# Swaps in a minibinder against a DUF3565 protein

The target is a bacterial DUF3565 domain-containing protein.

Target sequence: MRRKIVGYHLDDEGHWVADLECGHGQHVRHDPPWMERPWVTTPEGRRGRLGMELDCRRCDEEGTGHGTP

Starting binder sequence: SNDDVDEAEVKKVIKEIEEGAAKKGGKLSPAEKYDKAAAKQLITKAKRVKKGLPKDELDELEKGTKKVIAKTKNPKLKKLLRRFLKVVQRLLAQ

Co-folded model of the target and the binder:
């Protein structure tokens, strides 16, 4: 499912996590050669990506279900 | 019972790349820079896999590992990367 980036936080190892509108988080590391995301290394780059969509696999795996009470 | 990727083997590849460059005047070629960077990151990623990763991160690792295998010139590193790819793919199939 496509979900918008609404914010960011660092995990306990200092790696960037995108906060998605669905409440899920997704790592958006810059760790070449596997993944090159130079935009994540600056506040300006991160701000410029707010509102852009990522594919949230957790939403896909949870399907149409909401969390149980 | 043991991981398919041994950190000591990966560190040996890094050392061999550095020693090979030293024999040629100390400057790494673009291919050697790529391979050294890939080897260093393999150690980090293998540790993350051992700690446990959600499937979205495993998807990213699979795609990235296939890309790195295709571009790597060092045959020992290719073999280690292929072992790592098998681990990631096994976890994705669960």
């Amino acid at each position: 499912m496509r979900r918008k980036i609404v914010g960011y936080h660092l995990d306990d190892e200092g790696h960037w996590v995108a906060d998605l509108e669905c409440g899920h988080g997704q790592h958006v590391r810059h760790d070449p050669p596997w993944m090159e995301r130079p935009w994540v290394t600056t506040p300006e780059g991160r701000r410029g990506r707010l509102g852009m969509e990522l594919d949230c696999r957790r939403c896909d795996e949870e399907g149409t279900g909401h969390g149980t009470p | 019972s043991n991981d398919d990727v041994d950190e000591a083997e990966v560190k040996k590849v890094i050392k061999e790349i550095e020693e090979g460059a030293a024999k040629k005047g100390g400057k790494l070629s673009p291919a050697e820079k790529y391979d050294k960077a890939a080897a260093k990151q393999l150690i980090t990623k293998a540790k993350r896999v051992k700690k446990g990763l959600p499937k979205d991160e495993l998807d990213e690792l699979e795609k990235g590992t296939k890309k790195v295998i295709a571009k790597t010139k060092n045959p020992k590193l290719k073999k280690l990367l292929r072992r790592f790819l098998k681990v990631v793919q096994r976890l994705l199939a669960q």

All structures and changes in binding described here are computed predictions, and none has been measured.

## Trial 1: L42V/L61K

What does L42V/L61K do to the starting design? Computed binding stays about level, so the start remains the running best. In binder helix 2, V42 rests against target W34, which the leucine only grazed. In helix 3, position 61 trades a faint contact with W34 for a positive charge near target R29. Binder R48 also gains a hydrogen bond to target H15 and loses its salt bridge to D31. These gains and losses may cancel.

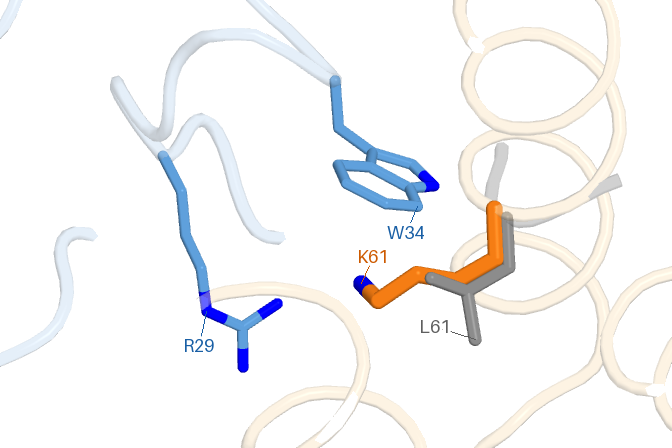
L61K with target R29 and W34, showing the old side chain in gray, the new one in orange and target residues in blue. Only one of the repeated predictions is pictured each time, with dashes for its possible hydrogen bonds; the discussion ignores those that don't recur across predictions.

## Trial 2: E57D/K78R

How does the charge-preserving pair E57D/K78R fare? Predicted affinity rises, and this becomes the running best. In binder helix 3, the shorter D57 keeps the glutamate's hydrogen bond and packing with target H27 and its salt bridge to R29. Binder D56 now meets target Q26, while binder T65 stops packing against target W34. Position 78, in helix 4, has no lasting target contact before or after. That makes E57D the likelier cause, though the swaps are not tested separately.

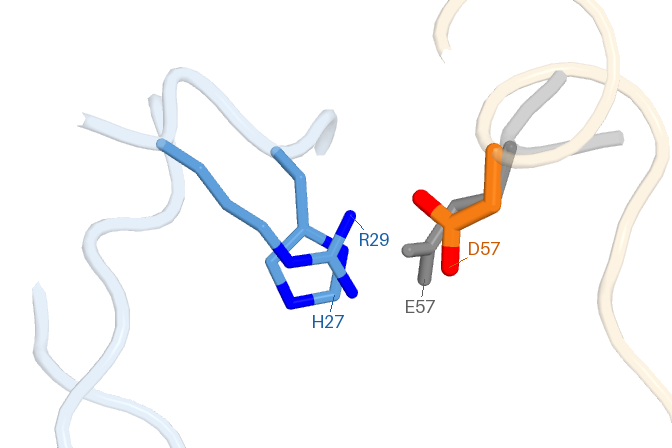
E57D with target H27 and R29.

## Trial 3: R48K/D59W

What follows from R48K/D59W? Computed binding goes down sharply, and the pair is dropped. In binder helix 2, R48 forms salt bridges with target E13 and D31, whereas K48 holds no steady contact. In helix 3, W59 lies against target R57, R58 and E61 but gives up the aspartate's salt bridge to R57. The added surface may not repay the lost charge pairing, but either swap could be responsible.

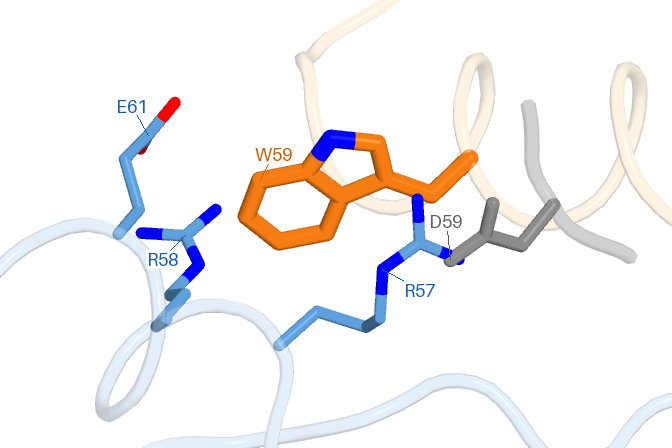
D59W with target R57, R58 and E61.

## Trial 4: Y34I/G64F

Does Y34I/G64F help or hurt? It is strongly disfavored by the calculation and is not kept. In the running best, Y34 of helix 2 leans on target P33, and G64 of helix 3 just brushes target W34. The variant cannot be placed reliably on the target, so its contacts are unknown. A phenyl ring may not fit where glycine sat, although losing the tyrosine could also matter.

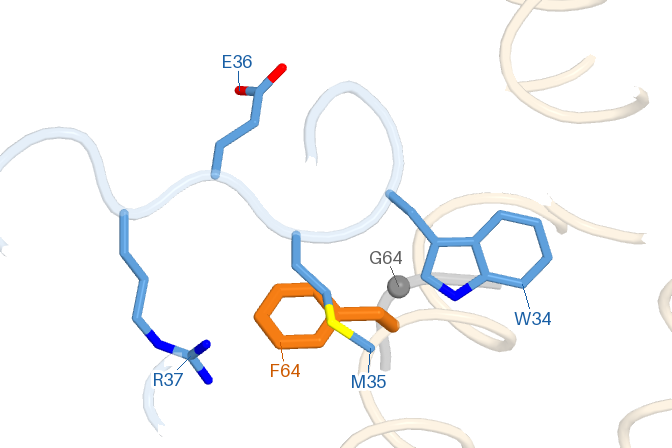
G64F with target W34, M35, E36 and R37.

## Trial 5: E60I

What happens with E60I, in binder helix 3? Predicted affinity falls steeply, so E60 stays. The glutamate forms salt bridges with target R29 and R37 and packs against M35. Isoleucine keeps only the M35 contact. The binder also shifts, making new contacts elsewhere while its Y34 and Q41 leave target P33. An acid paired with these arginines probably helps hold the binder in position.

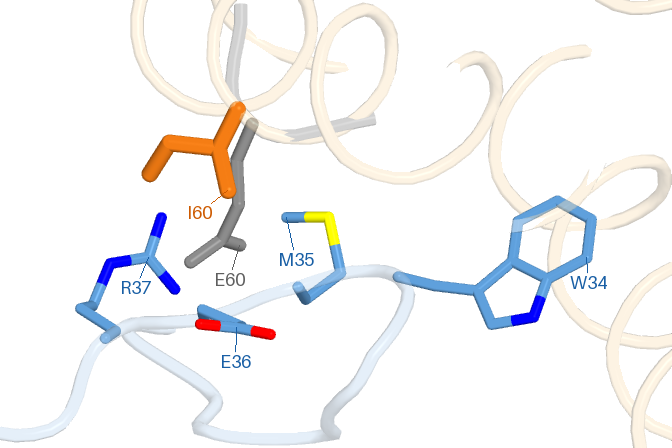
E60I with target W34, M35 and R37, the old binder laid onto the new pose.

## Trial 6: E60T

How does the small, polar swap E60T compare with the running best? It gives a poorer predicted binder and is set aside. T60 only skims target M35 and R37, and the salt bridges are gone, although binder T65 regains its packing against target W34. Since a nonpolar and a polar replacement both lose, the position seems to need glutamate's charge, its reach, or both.

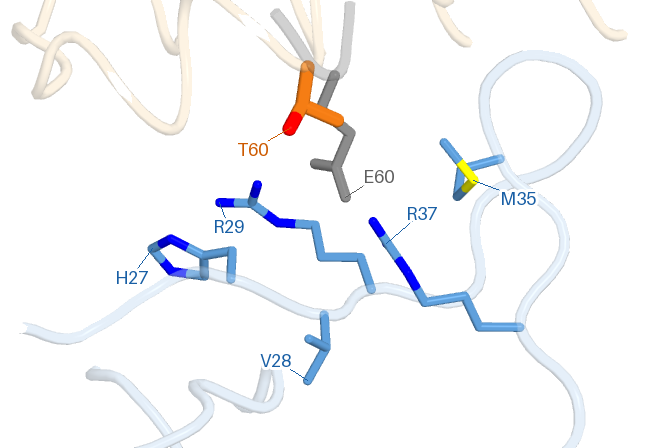
E60T with target H27, R29, M35 and R37.

## Trial 7: Y34F

What does removing a hydroxyl with Y34F do? The prediction is essentially unchanged, and the running best keeps Y34. From binder helix 2, phenylalanine sits against target P33 just as tyrosine does. Aromatic rings often pack well against proline, and here the hydroxyl appears to add little.

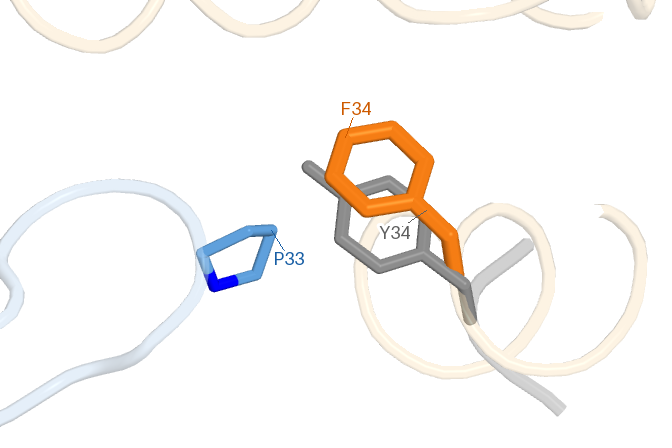
Y34F with target P33.

## Trial 8: R48F/V68F

Where does R48F/V68F land? It comes out far behind in the prediction and is discarded. The swaps remove binder R48, which pairs with target E13 and D31, and enlarge V68 of helix 3, which fits against target P33 and W34. No dependable binding arrangement emerges. Crowding at position 68 is plausible, but its effect cannot be separated from the change at 48.

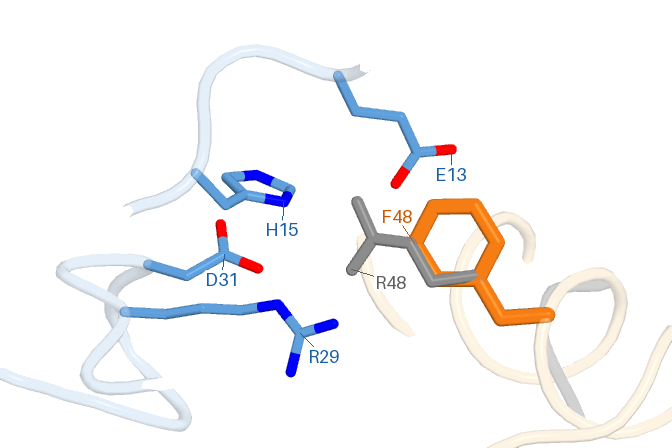
R48F with target E13, H15, R29 and D31, the variant laid onto the earlier design's pose.

## Trial 9: K55R

Does K55R, in binder helix 3, make a difference? Computed binding goes down, and K55 is retained. Both side chains lie along target R57, but the arginine also brings its positive charge close to that of R57. Binder D59 loses its packing against the same residue. Repulsion and a disturbed neighbor could account for the decline.

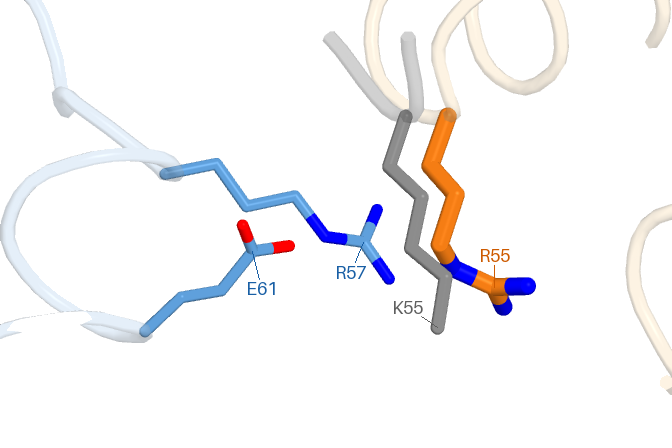
K55R with target R57 and E61.

## Trial 10: K45P

What comes of K45P, in binder helix 2? The variant is a much poorer predicted binder and goes no further. K45 forms a salt bridge with target D31 and lies against W34 and M35. With proline, the calculation finds no trustworthy placement. Proline removes the charge and the long side chain, and it may also distort the helix.

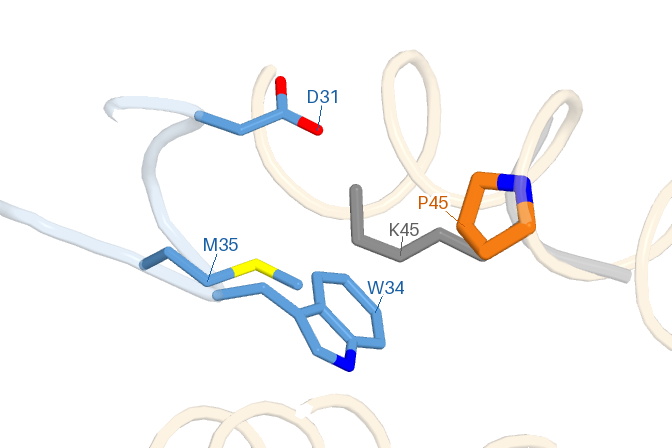
K45P with target D31, W34 and M35, the variant laid onto the earlier design's pose.

## Trial 11: L81G

How does the design respond to L81G, in binder helix 4? Predicted affinity falls, so L81 stays. The leucine presses against target W34, while glycine has no side chain to reach it. Binder T65 and F84 pick up contact with W34, but binder Q41 and V68 lose target P33. The leucine probably helps shape the seat for this target loop, and glycine may also loosen the helix.

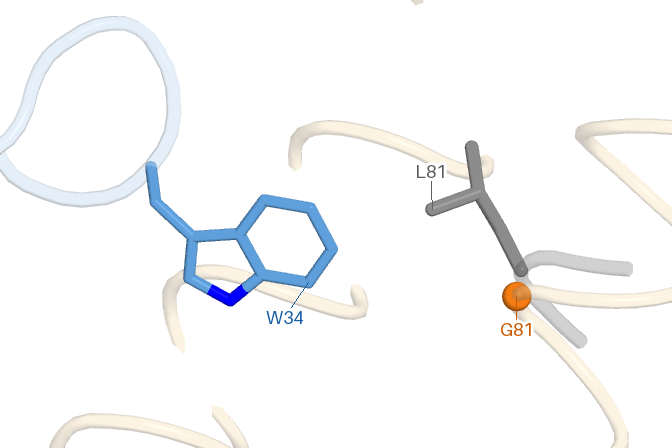
L81G with target W34.

## Trial 12: L42V

What does L42V do on its own? Computed binding hardly moves, and the swap is not carried forward. In the running best, binder L42 already packs against target W34, and valine does the same. Either branched nonpolar side chain seems adequate at this spot in helix 2.

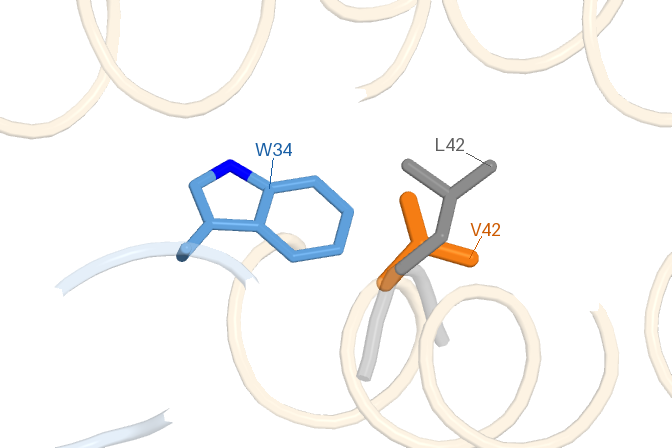
L42V with target W34.

## Trial 13: R48Y

How is R48Y, in binder helix 2, received? It roughly ties in the prediction, so R48 remains. Tyrosine gives up the salt bridges to target E13 and D31, but it packs against R29 and removes a positive charge from beside it. The binder shifts, its D57 gaining a salt bridge to target R37 while its Y34 and Q41 lose target P33. These changes may offset each other, which suggests that arginine is not essential here.

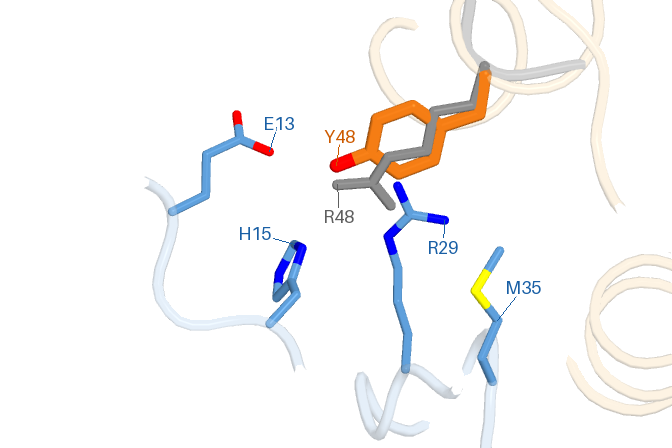
R48Y with target E13, H15, R29 and M35, the old binder laid onto the new pose.

## Trial 14: D56A

What is the effect of D56A, in binder helix 3? The swap is favored by the calculation and joins the running best. Alanine still nestles against target Q26 and R57, though the aspartate's hydrogen bond to the R57 backbone is lost. Binder K51 gains a salt bridge to target E13. A methyl group may provide the packing without the cost of stripping water from a charge.

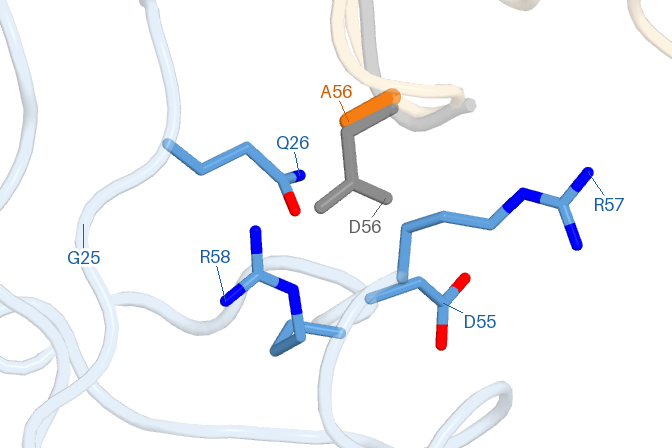
D56A with target G25, Q26, D55, R57 and R58.

## Trial 15: K45I

What does the nonpolar swap K45I bring to binder helix 2? Predicted affinity falls a long way, and the lysine is kept. K45 pairs with target D31 and packs against W34, whereas the variant has no reliably modelled position. Isoleucine disturbs a helix much less than proline, so the two losses together point to a need for lysine's long, positively charged side chain.

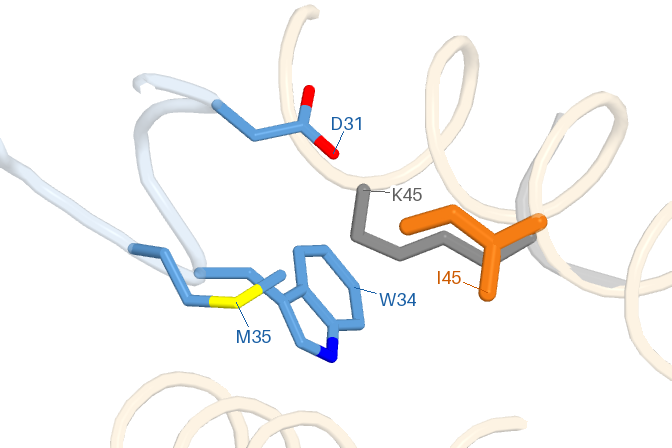
K45I with target D31, W34 and M35, the variant laid onto the earlier design's pose.

## Trial 16: L61D

Which way does L61D, in binder helix 3, move the prediction? Computed binding goes up, giving a new running best. The leucine only grazed target W34, and the aspartate sits near the like charge of target D31, so its own contacts do not explain the gain. The benefit may be indirect, since binder Q41 now packs against target D31 and forms hydrogen bonds to the backbone of D31 and P32.

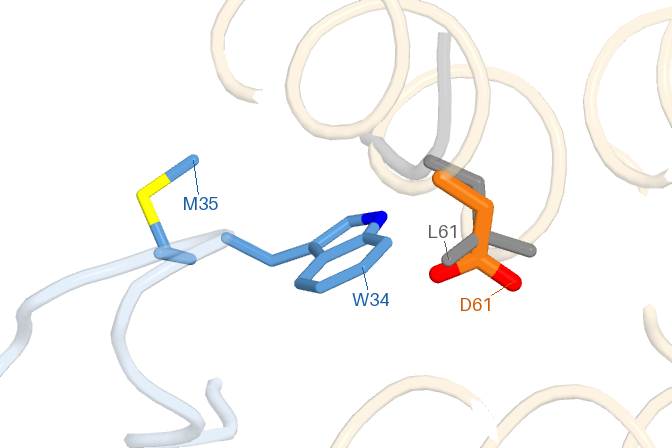
L61D with target W34 and M35.

## Trial 17: A56D/D57E

What if A56D/D57E restores two starting residues in helix 3? The pair comes out far behind in the prediction and is dropped. Binder E57 makes the same kinds of contact with target H27 and R29 as D57, but position 56 loses target R57 and keeps only Q26. Binder K55 brings its charge near target R57, and binder Q41 loses its hydrogen bond to the target D31 backbone. Smaller residues may seat this stretch better, though the loss cannot be divided between the swaps.

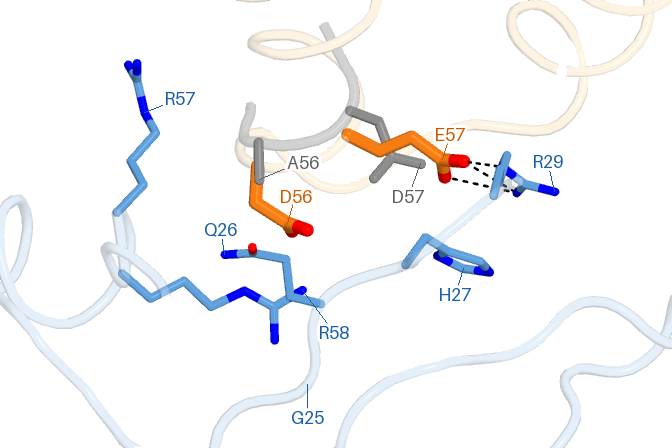
A56D/D57E with target Q26, H27, R29 and R57.

## Trial 18: K55E

How does the charge reversal K55E turn out? The calculation strongly disfavors it, and the running best stands. Binder K55 lies along target R57 and E61, while glutamate makes no lasting contact, despite being opposite in charge to R57. Binder R48 gains a salt bridge to target E13, without rescuing the design. Shorter reach or repulsion from target E61 may explain the loss.

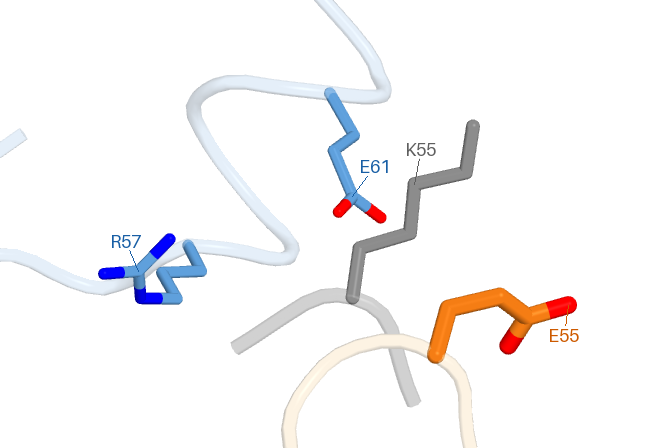
K55E with target R57 and E61.

## The final design and what the target wants

The overall best is the design from trial 16, carrying D56A/E57D/L61D/K78R. It is a far better predicted binder than the start, and its interface is modelled with confidence.

Final binder sequence: SNDDVDEAEVKKVIKEIEEGAAKKGGKLSPAEKYDKAAAKQLITKAKRVKKGLPKADLDEDEKGTKKVIAKTKNPKLRKLLRRFLKVVQRLLAQ

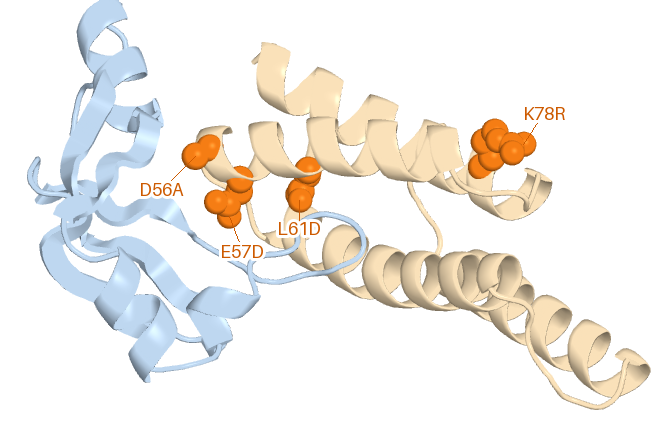
The final complex, with the target in pale blue, the binder in pale orange and side chains that differ from the start as orange spheres.

The predictions favor a binder that cradles target P33 and W34. An aromatic ring at binder position 34 and the nonpolar A38, V68 and L81 supply packing, while Q41, T65 and K67 add hydrogen bonds to this loop. Around it, they favor matched charges: lysine at binder position 45 for target D31, and glutamate at 60 for target R37. Binder K51, D57 and D59 pair with target E13, R29 and R57 respectively, though none is tested alone. In helix 3, the calculation also prefers lysine at 55, a small neutral alanine at 56 and aspartate at 61.

Binder positions 34, 42 and 48 tolerate phenylalanine, valine and tyrosine respectively, with no predicted gain. The predictions argue against uncharged residues at 45 or 60, arginine or glutamate at 55, and glycine at 81. Bulky rings at 59, 64 and 68 are also suspect, although each is tried only alongside another swap.